Reshaping a minibinder against a DUF1311 domain-containing protein

The starting design is a helical minibinder of 92 residues, set against a DUF1311 domain-containing protein from Colwelliaceae. All structures and binding outcomes here are computed, not measured.

Target sequence: MNTKTFILLSFIAGTSLALPAHAKTARTIEQCEQKFTDNLAFSQCLDTVKTLAERELTAWVNNKTFELEDLVSVTGRSGALNMFKKAQKNFETYRENNCKFYYLEISPGTGAASAYKKCYIKMTKARIAELDELS

Starting binder: SARERRARRVLRGLYRLAHRRGDRRAVKLAQRHFVAYALLTEAGASDETLDSLIDGLEDILDRGDLAALADLQDRMARNPATAEIYAIVNGN

This is the structural model for those sequences.
Amino acid sequence: MNTKTFILLSFIAGTSLALPAHAKTARTIEQCEQKFTDNLAFSQCLDTVKTLAERELTAWVNNKTFELEDLVSVTGRSGALNMFKKAQKNFETYRENNCKFYYLEISPGTGAASAYKKCYIKMTKARIAELDELS
Amino acid sequence: SARERRARRVLRGLYRLAHRRGDRRAVKLAQRHFVAYALLTEAGASDETLDSLIDGLEDILDRGDLAALADLQDRMARNPATAEIYAIVNGN
């Protein structure tokens, strides 16, 4: 499947979002905290940071998968690929449950959505760093 | 697409060369370049920008000069067309 074609088509409706990685768009929680004091604006800034972190994690996972698929083709052994896929699925489940727990500690109070998003971003970036270090 | 097939071939070649030499830094750098390539594609980078990056990576593979992966990363970090994406990749 042509991944580039699908990626470009996925962003047709979000052409303005092609700019979130630009210098004017927040890419860290700290940048959102420095720019916004209003809860709604802060939460919207976190959505941008979350989307960027998700895109980066997807790219890291796809690259590692490609590397491990090549290992299978060379060695005939699929255990590393299979365990990586399971580990990544388990991470995604754990991230959701862990961050929902943060949300539920506060809900229905103000800030529950932001608490979820901060947790999600922090865990996603930590996973990216882990995949980068293990390379 | 033809670029995607070429990119995957170049990436596979770089991984195999780096692993054959036991060069873990080269494996990491190759991964970062291809993460950057994916993010540049998603951000709508021009065909010229994407092709130039793949051209550089393929030249490194053809010459077997894995040390040049770091030089390419530095160059991309200073190129206005790629600098923001490379800042993301290098800053995690």
């Amino acid at each position: 499947m042509n991944t580039k074609t699908f990626i470009l088509l996925s962003f047709i409706a979000g052409t303005s979002l092609a700019l979130p990685a630009h210098a004017k768009t927040a890419r860290t929680i700290e940048q959102c905290e420095q720019k916004f004091t209003d809860n709604l604006a802060f939460s919207q800034c976190l959505d941008t940071v979350k989307t960027l972190a998700e895109r980066e994690l997807t790219a890291w996972v796809n690259n590692k998968t490609f590397e491990l698929e090549d290992l299978v083709s060379v060695t005939g052994r699929s255990g590393a690929l299979n365990m990586f896929k399971k580990a990544q699925k388990n991470f995604e489940t754990y991230r959701e449950n862990n961050c929902k727990f943060y949300y539920l500690e506060i809900s229905p109070g103000t800030g529950a959505a932001s608490a979820y998003k901060k947790c999600y971003i922090k865990m996603t970036k930590a996973r990216i760093a882990e995949l980068d270090e293990l390379s | 697409s033809a670029r995607e097939r070429r990119a995957r071939r170049v990436l596979r070649g770089l991984y195999r060369l780096a692993h054959r030499r036991g060069d873990r830094r080269a494996v990491k750098l190759a991964q970062r370049h291809f993460v950057a390539y994916a993010l540049l594609t998603e951000a709508g980078a021009s065909d010229e920008t994407l092709d130039s990056l793949i051209d550089g990576l393929e030249d490194i593979l053809d010459r077997g000069d894995l040390a040049a992966l770091a030089d390419l990363q530095d160059r991309m970090a200073r190129n206005p067309a790629t600098a923001e994406i490379y800042a993301i990749v290098n800053g995690n």

The binder's helix 1 lies over target Phe66, Glu67 and Asp70. Helix 2 runs along target Arg55 to Asn63 and reaches Asp132 and Ser135, while helix 5 rests near target Arg27 and Leu52. Each step is compared with the parent sequence, the best design so far. Replacements are always in the binder.

Step 1. Binder Val35 in helix 2 packs against target Ala59 and Trp60; Thr41 has no steady partner. Does V35S+T41W enhance binding?

Prediction: No, it is greatly diminished, and no reliable pose emerges. Polar serine probably suits this nonpolar patch poorly, though the tryptophan may contribute.

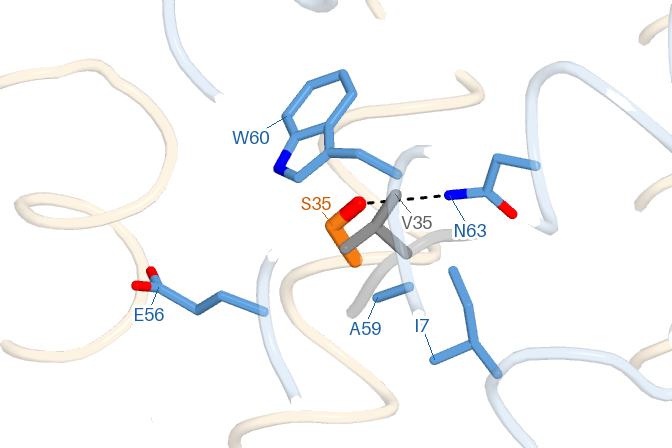
V35S near target Ala59 and Trp60, with the old side chain gray, the new one orange and target residues blue. Dashes in these pictures mark polar contacts in a single prediction; the text counts only contacts that most of the models share.

Step 2. In helix 2, binder Arg24 grazes target Glu133 and Ser135, and Ala43 makes no lasting contact. How does R24K+A43Y compare with the parent sequence?

Prediction: It binds comparably. Lys24 brushes Ser135 and Tyr43 packs against target Arg55, apparently adding little.

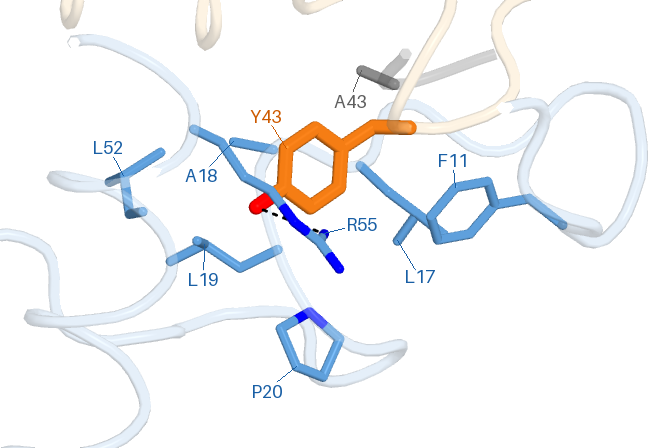
A43Y with target Leu52 and Arg55.

Step 3. Binder Arg16 in helix 1 forms a salt bridge with target Asp70; terminal Asn92 has no steady partner. Is R16Q+N92S tolerated without loss of affinity?

Prediction: No, affinity falls. The pose shifts, Gln16 only grazes Asp70, and Ser92 skims target Glu56, Ile128 and Asp132. The lost charge pair is the likelier cause.

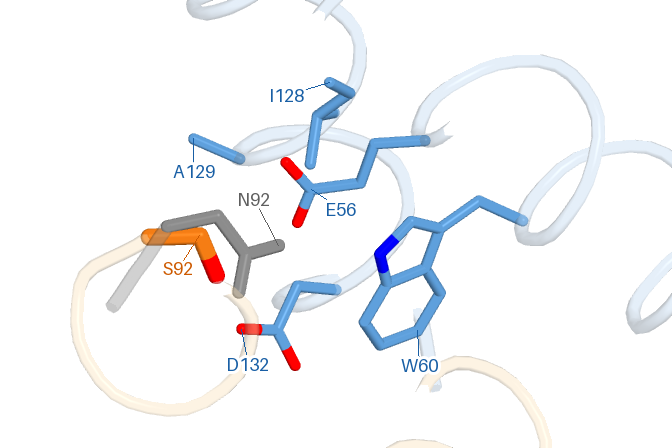
N92S with target Glu56, Ile128 and Asp132.

Step 4. Binder Val35 sits against target Ala59 and Trp60. Does V35A help or harm binding?

Prediction: It harms it greatly. Ala35 keeps Trp60 but loses Ala59, and the binder shifts. Valine's branches seem to fill space that a methyl group cannot.

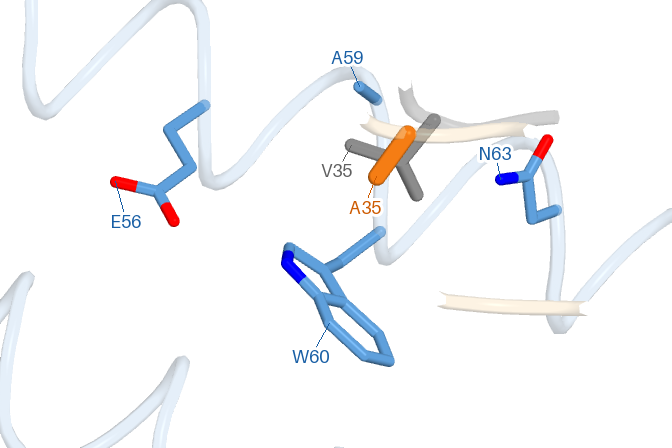
V35A with target Ala59 and Trp60.

Step 5. Binder Glu42 in helix 2 pairs with target Arg55; Glu84 in helix 5 has no steady contact. What does E42D+E84D do to binding?

Prediction: It is essentially unaltered. The shorter Asp42 hardly reaches Arg55, suggesting that this salt bridge is dispensable. Asp84 grazes target His22 and Ala23.

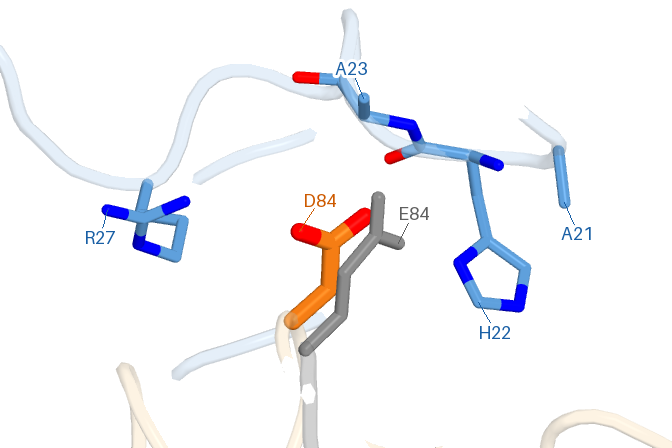
E84D with target His22 and Ala23.

Step 6. Binder Tyr15 in helix 1 packs against target Phe66 and Glu67, and Val35 against Ala59 and Trp60. Is Y15H+V35Y a stronger binder?

Prediction: No, it is far weaker, with no dependable pose. Tyrosine may be too large for valine's space, though His15 could share responsibility.

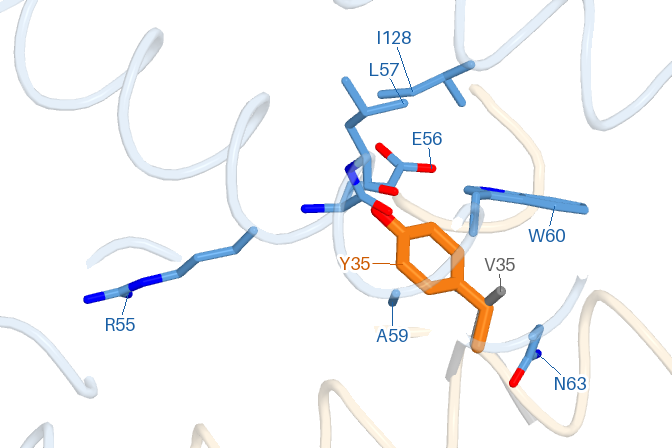
V35Y laid onto the earlier design's pose, with target Ala59, Trp60 and Asn63.

Step 7. Binder Tyr15 lies on target Phe66 and Glu67. Gln31 in helix 2 packs against Trp60 and hydrogen bonds with Asn63, Glu67 and Ser135. Does Y15F+Q31R enhance binding?

Prediction: Yes, and this becomes the parent sequence. Phe15 packs against Glu67. Arg31 keeps Trp60 and Asn63, forms a salt bridge with Glu67 and hydrogen bonds to the target's Leu134 backbone. These gains plausibly outweigh the positive target Lys64 nearby, although neither replacement is tested alone.

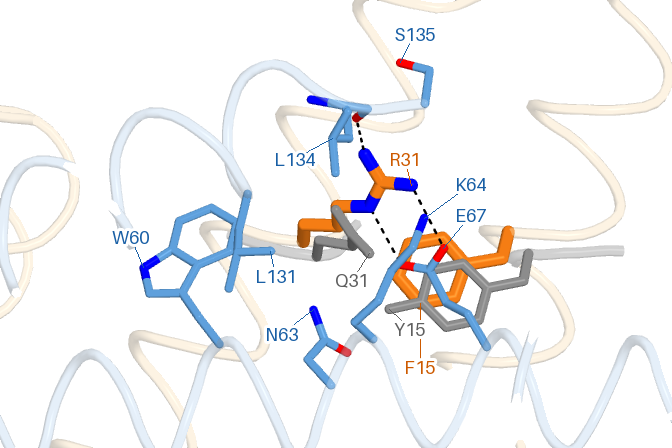
Q31R and Y15F with target Trp60, Lys64, Glu67 and Leu134.

Step 8. In helix 2, binder Val35 covers target Ala59 and Trp60, and Leu39 covers Arg55 and Glu56. How does V35A+L39M compare with the parent sequence?

Prediction: It binds worse. Ala35 keeps only Trp60 and Met39 only Glu56. Thinner packing is the likely reason, consistent with step 4.

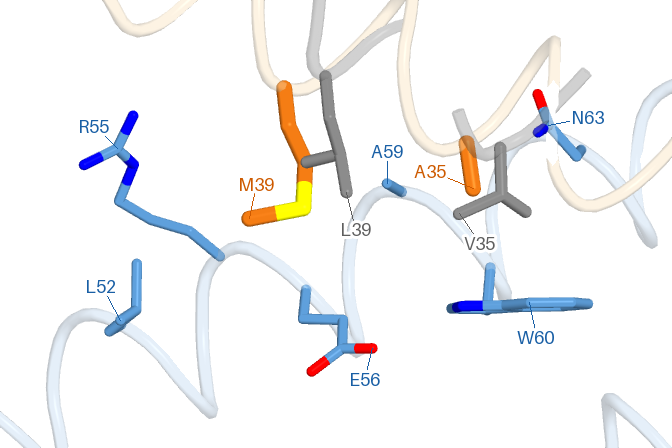
L39M and V35A with target Arg55, Glu56, Ala59 and Trp60.

Step 9. Binder Arg31 links target Trp60, Asn63, Glu67 and Leu134; Phe34 in helix 2 grazes Asn63. Is R31K+F34Y tolerated without loss of affinity?

Prediction: No, affinity drops. Lys31 keeps the Glu67 salt bridge but loses the Leu134 hydrogen bond, and Tyr34 packs against Asn63. Either replacement could be responsible.

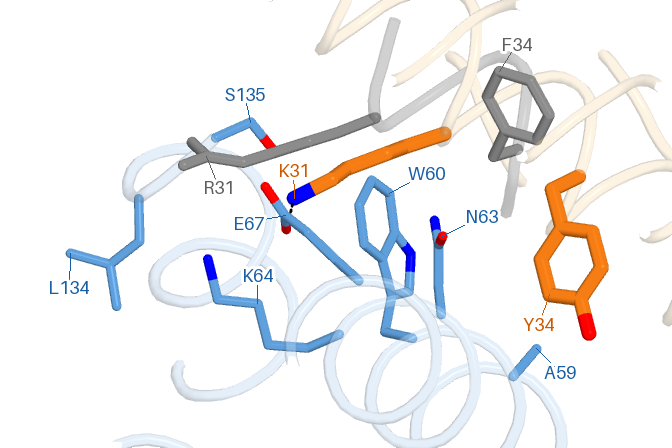
R31K and F34Y with target Asn63, Glu67 and Leu134.

Step 10. Binder Phe15 rests on target Glu67, while Arg32 in helix 2 packs against Trp60 and pairs with Asp132. Does F15Q+R32V help or harm binding?

Prediction: It harms it greatly. Gln15 still contacts Glu67 and adds a hydrogen bond, but Val32 scarcely reaches either partner. Losing arginine's length and charge probably matters, as may losing the ring.

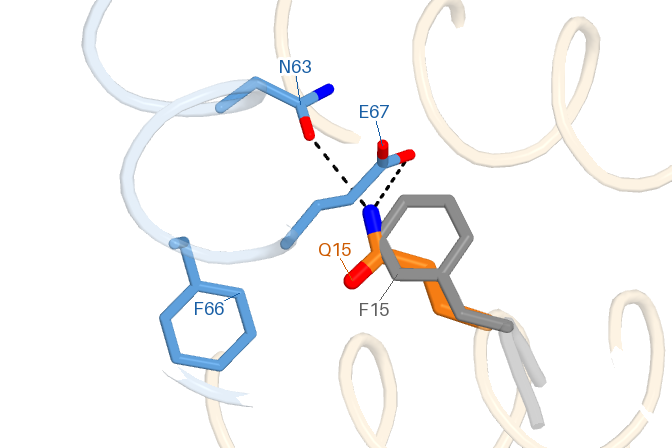
F15Q with target Phe66 and Glu67.

Step 11. Binder Lys28 in helix 2 forms a salt bridge with target Glu133. What does K28A do to binding?

Prediction: It is about the same. The pose shifts and Ala28 packs against target Leu134. Binder Phe15 gains Phe66 and His19 gains Glu67, perhaps offsetting the lost bridge and Arg31's looser packing.

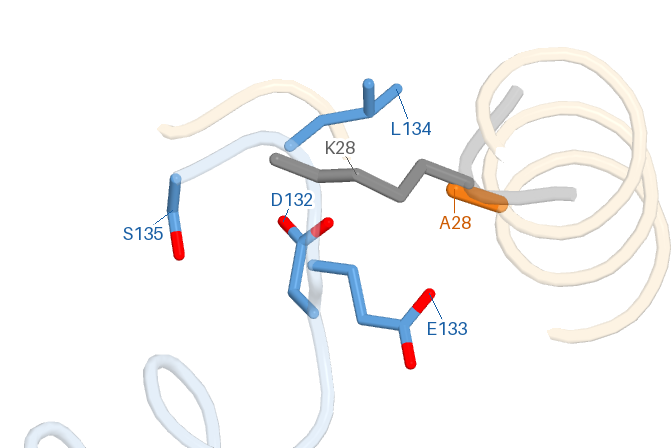
K28A with target Glu133 and Leu134.

Step 12. Binder Arg24 rests on target Ser135, and Val89 in helix 5 brushes Glu56. Is R24Q+V89H a stronger binder?

Prediction: No, it binds about as well. Gln24 keeps Ser135, so charge seems unnecessary there. His89 grazes target Trp60, and binder Glu84 pairs with target Arg27, without evident benefit.

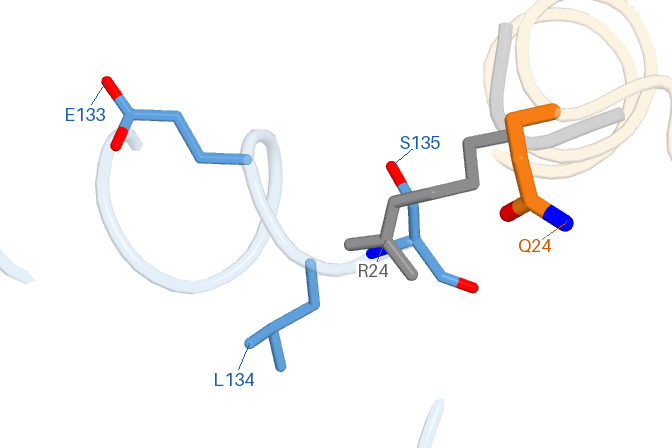
R24Q with target Glu133 and Ser135.

Step 13. Binder Leu11 in helix 1 packs against target Phe66; Ala38 in helix 2 grazes Ala59. Does L11M+A38Y enhance binding?

Prediction: No, it is diminished. Met11 hardly meets Phe66. Tyr38 reaches target Asn62, but binder Leu39 loses Arg55 and Glu56, perhaps displaced by the bulky ring.

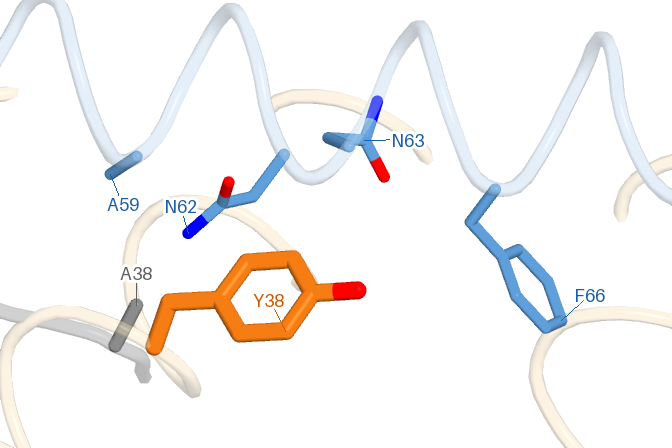
A38Y with target Ala59 and Asn62.

Step 14. Binder Arg31 spans target Trp60, Asn63, Glu67 and Leu134, and Glu42 pairs with Arg55. How does R31K+E42Y compare with the parent sequence?

Prediction: It binds comparably. In a shifted pose, Lys31 keeps the Glu67 salt bridge without the Leu134 bond, and Tyr42 packs against Arg55. Lysine can apparently serve, which casts suspicion on Tyr34 in step 9, unless Tyr42 compensates here.

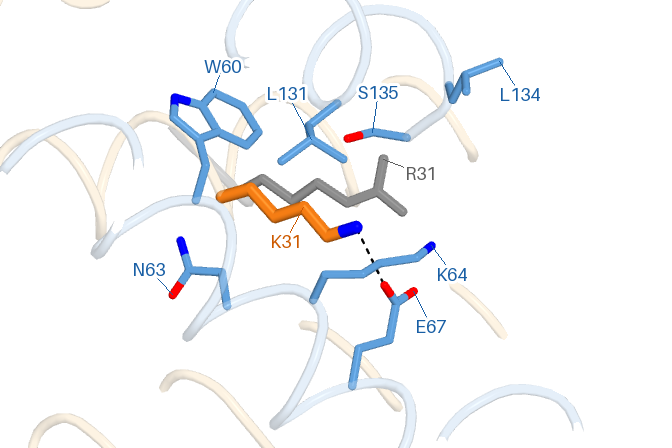
R31K with target Trp60, Glu67 and Leu134.

Step 15. Binder Ala38 and Val89 lightly touch target Ala59 and Glu56, respectively. Is A38E+V89R tolerated without loss of affinity?

Prediction: Yes, with affinity about unchanged. Glu38 hydrogen bonds with target Asn62 and Asn63, and Arg89 pairs with Asp132. The pose shifts and binder Arg31 loses packing against Glu67, possibly cancelling these gains.

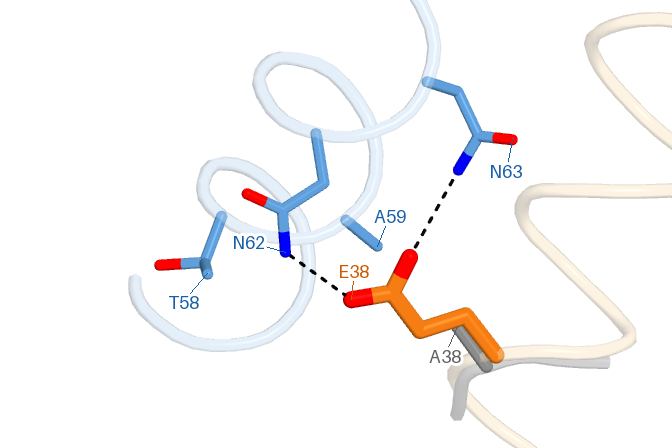
A38E with target Ala59, Asn62 and Asn63.

Step 16. Binder His19 in helix 1 has no steady contact in the parent sequence. Does H19R help or harm binding?

Prediction: It helps, and is carried forward. Arg19 has no steady partner either, so its contacts do not explain the gain, though attraction to nearby target Glu67 might. Binder Lys28 and Arg31 gain packing against target Glu133 and Leu134, respectively.

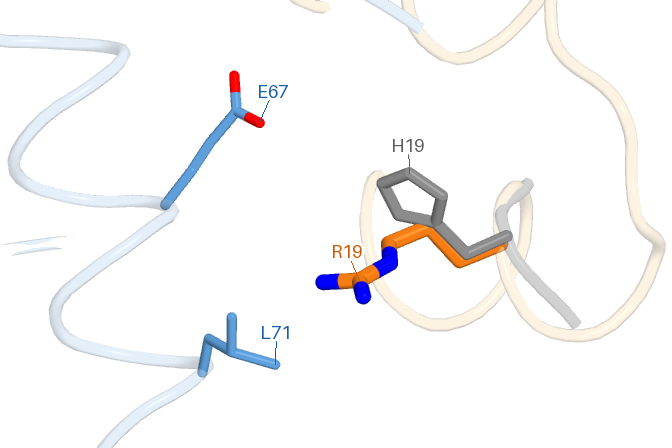
H19R with target Glu67 and Leu71.

Step 17. Binder Val35 packs against target Ala59 and Trp60, and Asn92 brushes Arg27. What does V35L+N92V do to binding?

Prediction: It is greatly reduced. Leu35 keeps both partners and adds Asn63, and Val92 makes a backbone hydrogen bond to Arg27. Yet binder Arg24, Lys28 and Arg31 lose contacts with the target's tail. The larger leucine may unseat helix 2, although Val92 could contribute.

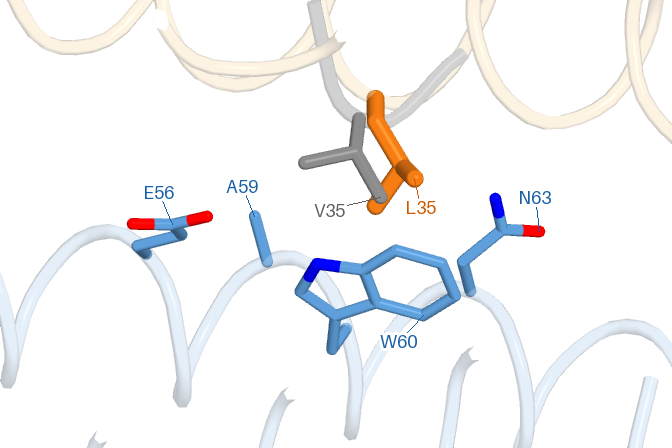
V35L with target Ala59, Trp60 and Asn63.

Step 18. Binder Ala38 skims target Ala59, and Ile88 in helix 5 packs against Arg27 and Leu52. Is A38Y+I88H a stronger binder?

Prediction: No, it is weaker. Tyr38 packs against Ala59, while His88 trades Leu52 for a hydrogen bond with target Glu56. Lost nonpolar packing or tyrosine's bulk could explain this.

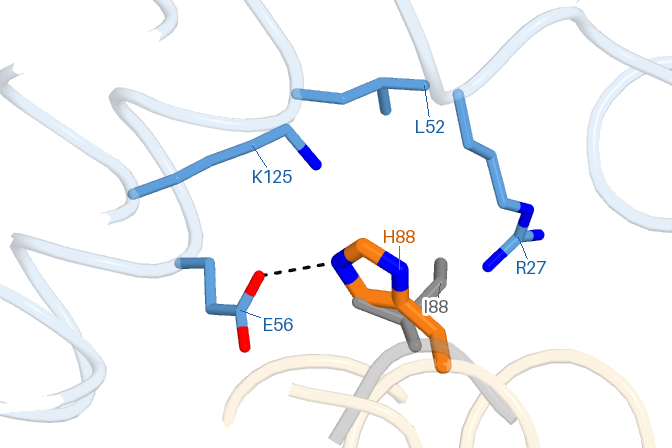
I88H with target Arg27, Leu52 and Glu56.

Step 19. Binder Leu11 lies against target Phe66, and Ala38 just reaches Ala59. Does L11F+A38Q enhance binding?

Prediction: Yes, and both replacements are kept. Phe11 packs against Phe66, as binder Phe15 now does too. Gln38 packs against Ala59 and hydrogen bonds with target Asn62. Aromatic packing and a flexible polar partner plausibly both help, but their shares are unknown.

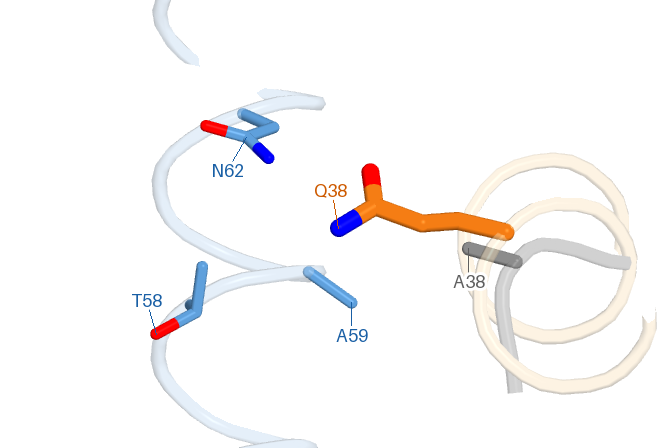
A38Q with target Thr58, Ala59 and Asn62.

The best design overall carries L11F+Y15F+H19R+Q31R+A38Q. It is predicted to bind far better than the start, with a confidently modelled interface in which binder Arg19 now pairs with target Glu67.

Final binder: SARERRARRVFRGLFRLARRRGDRRAVKLARRHFVAYQLLTEAGASDETLDSLIDGLEDILDRGDLAALADLQDRMARNPATAEIYAIVNGN

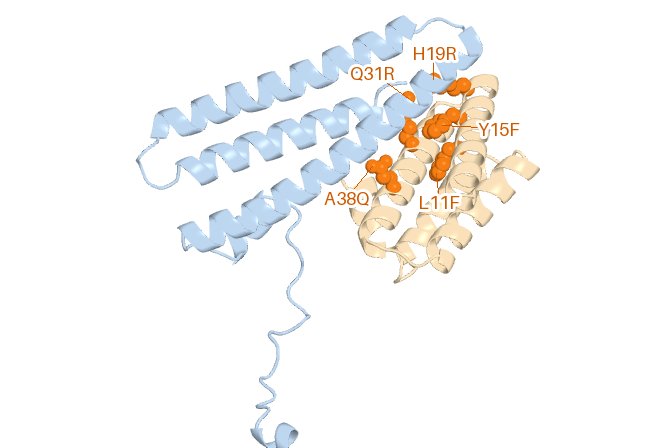
The final complex, target pale blue and binder pale orange, with side chains that differ from the start as orange spheres.

Above all, the predictions favor valine at binder position 35, against target Ala59 and Trp60; every variant with a smaller or larger residue there fares worse. They favor phenylalanines at 11 and 15 around target Phe66, and arginines at 16, 19, 31 and 32 facing target Asp70, Glu67 and Asp132. Glutamine at 38 suits target Asn62, while Leu39 and Ile88 supply nonpolar packing. Most of these preferences rest on paired replacements and are less certain. Binder positions 24, 28, 42, 43, 84 and 89 appear permissive. The predictions argue against resizing position 35, placing tyrosine at 38, or removing the charge at 16 or 32.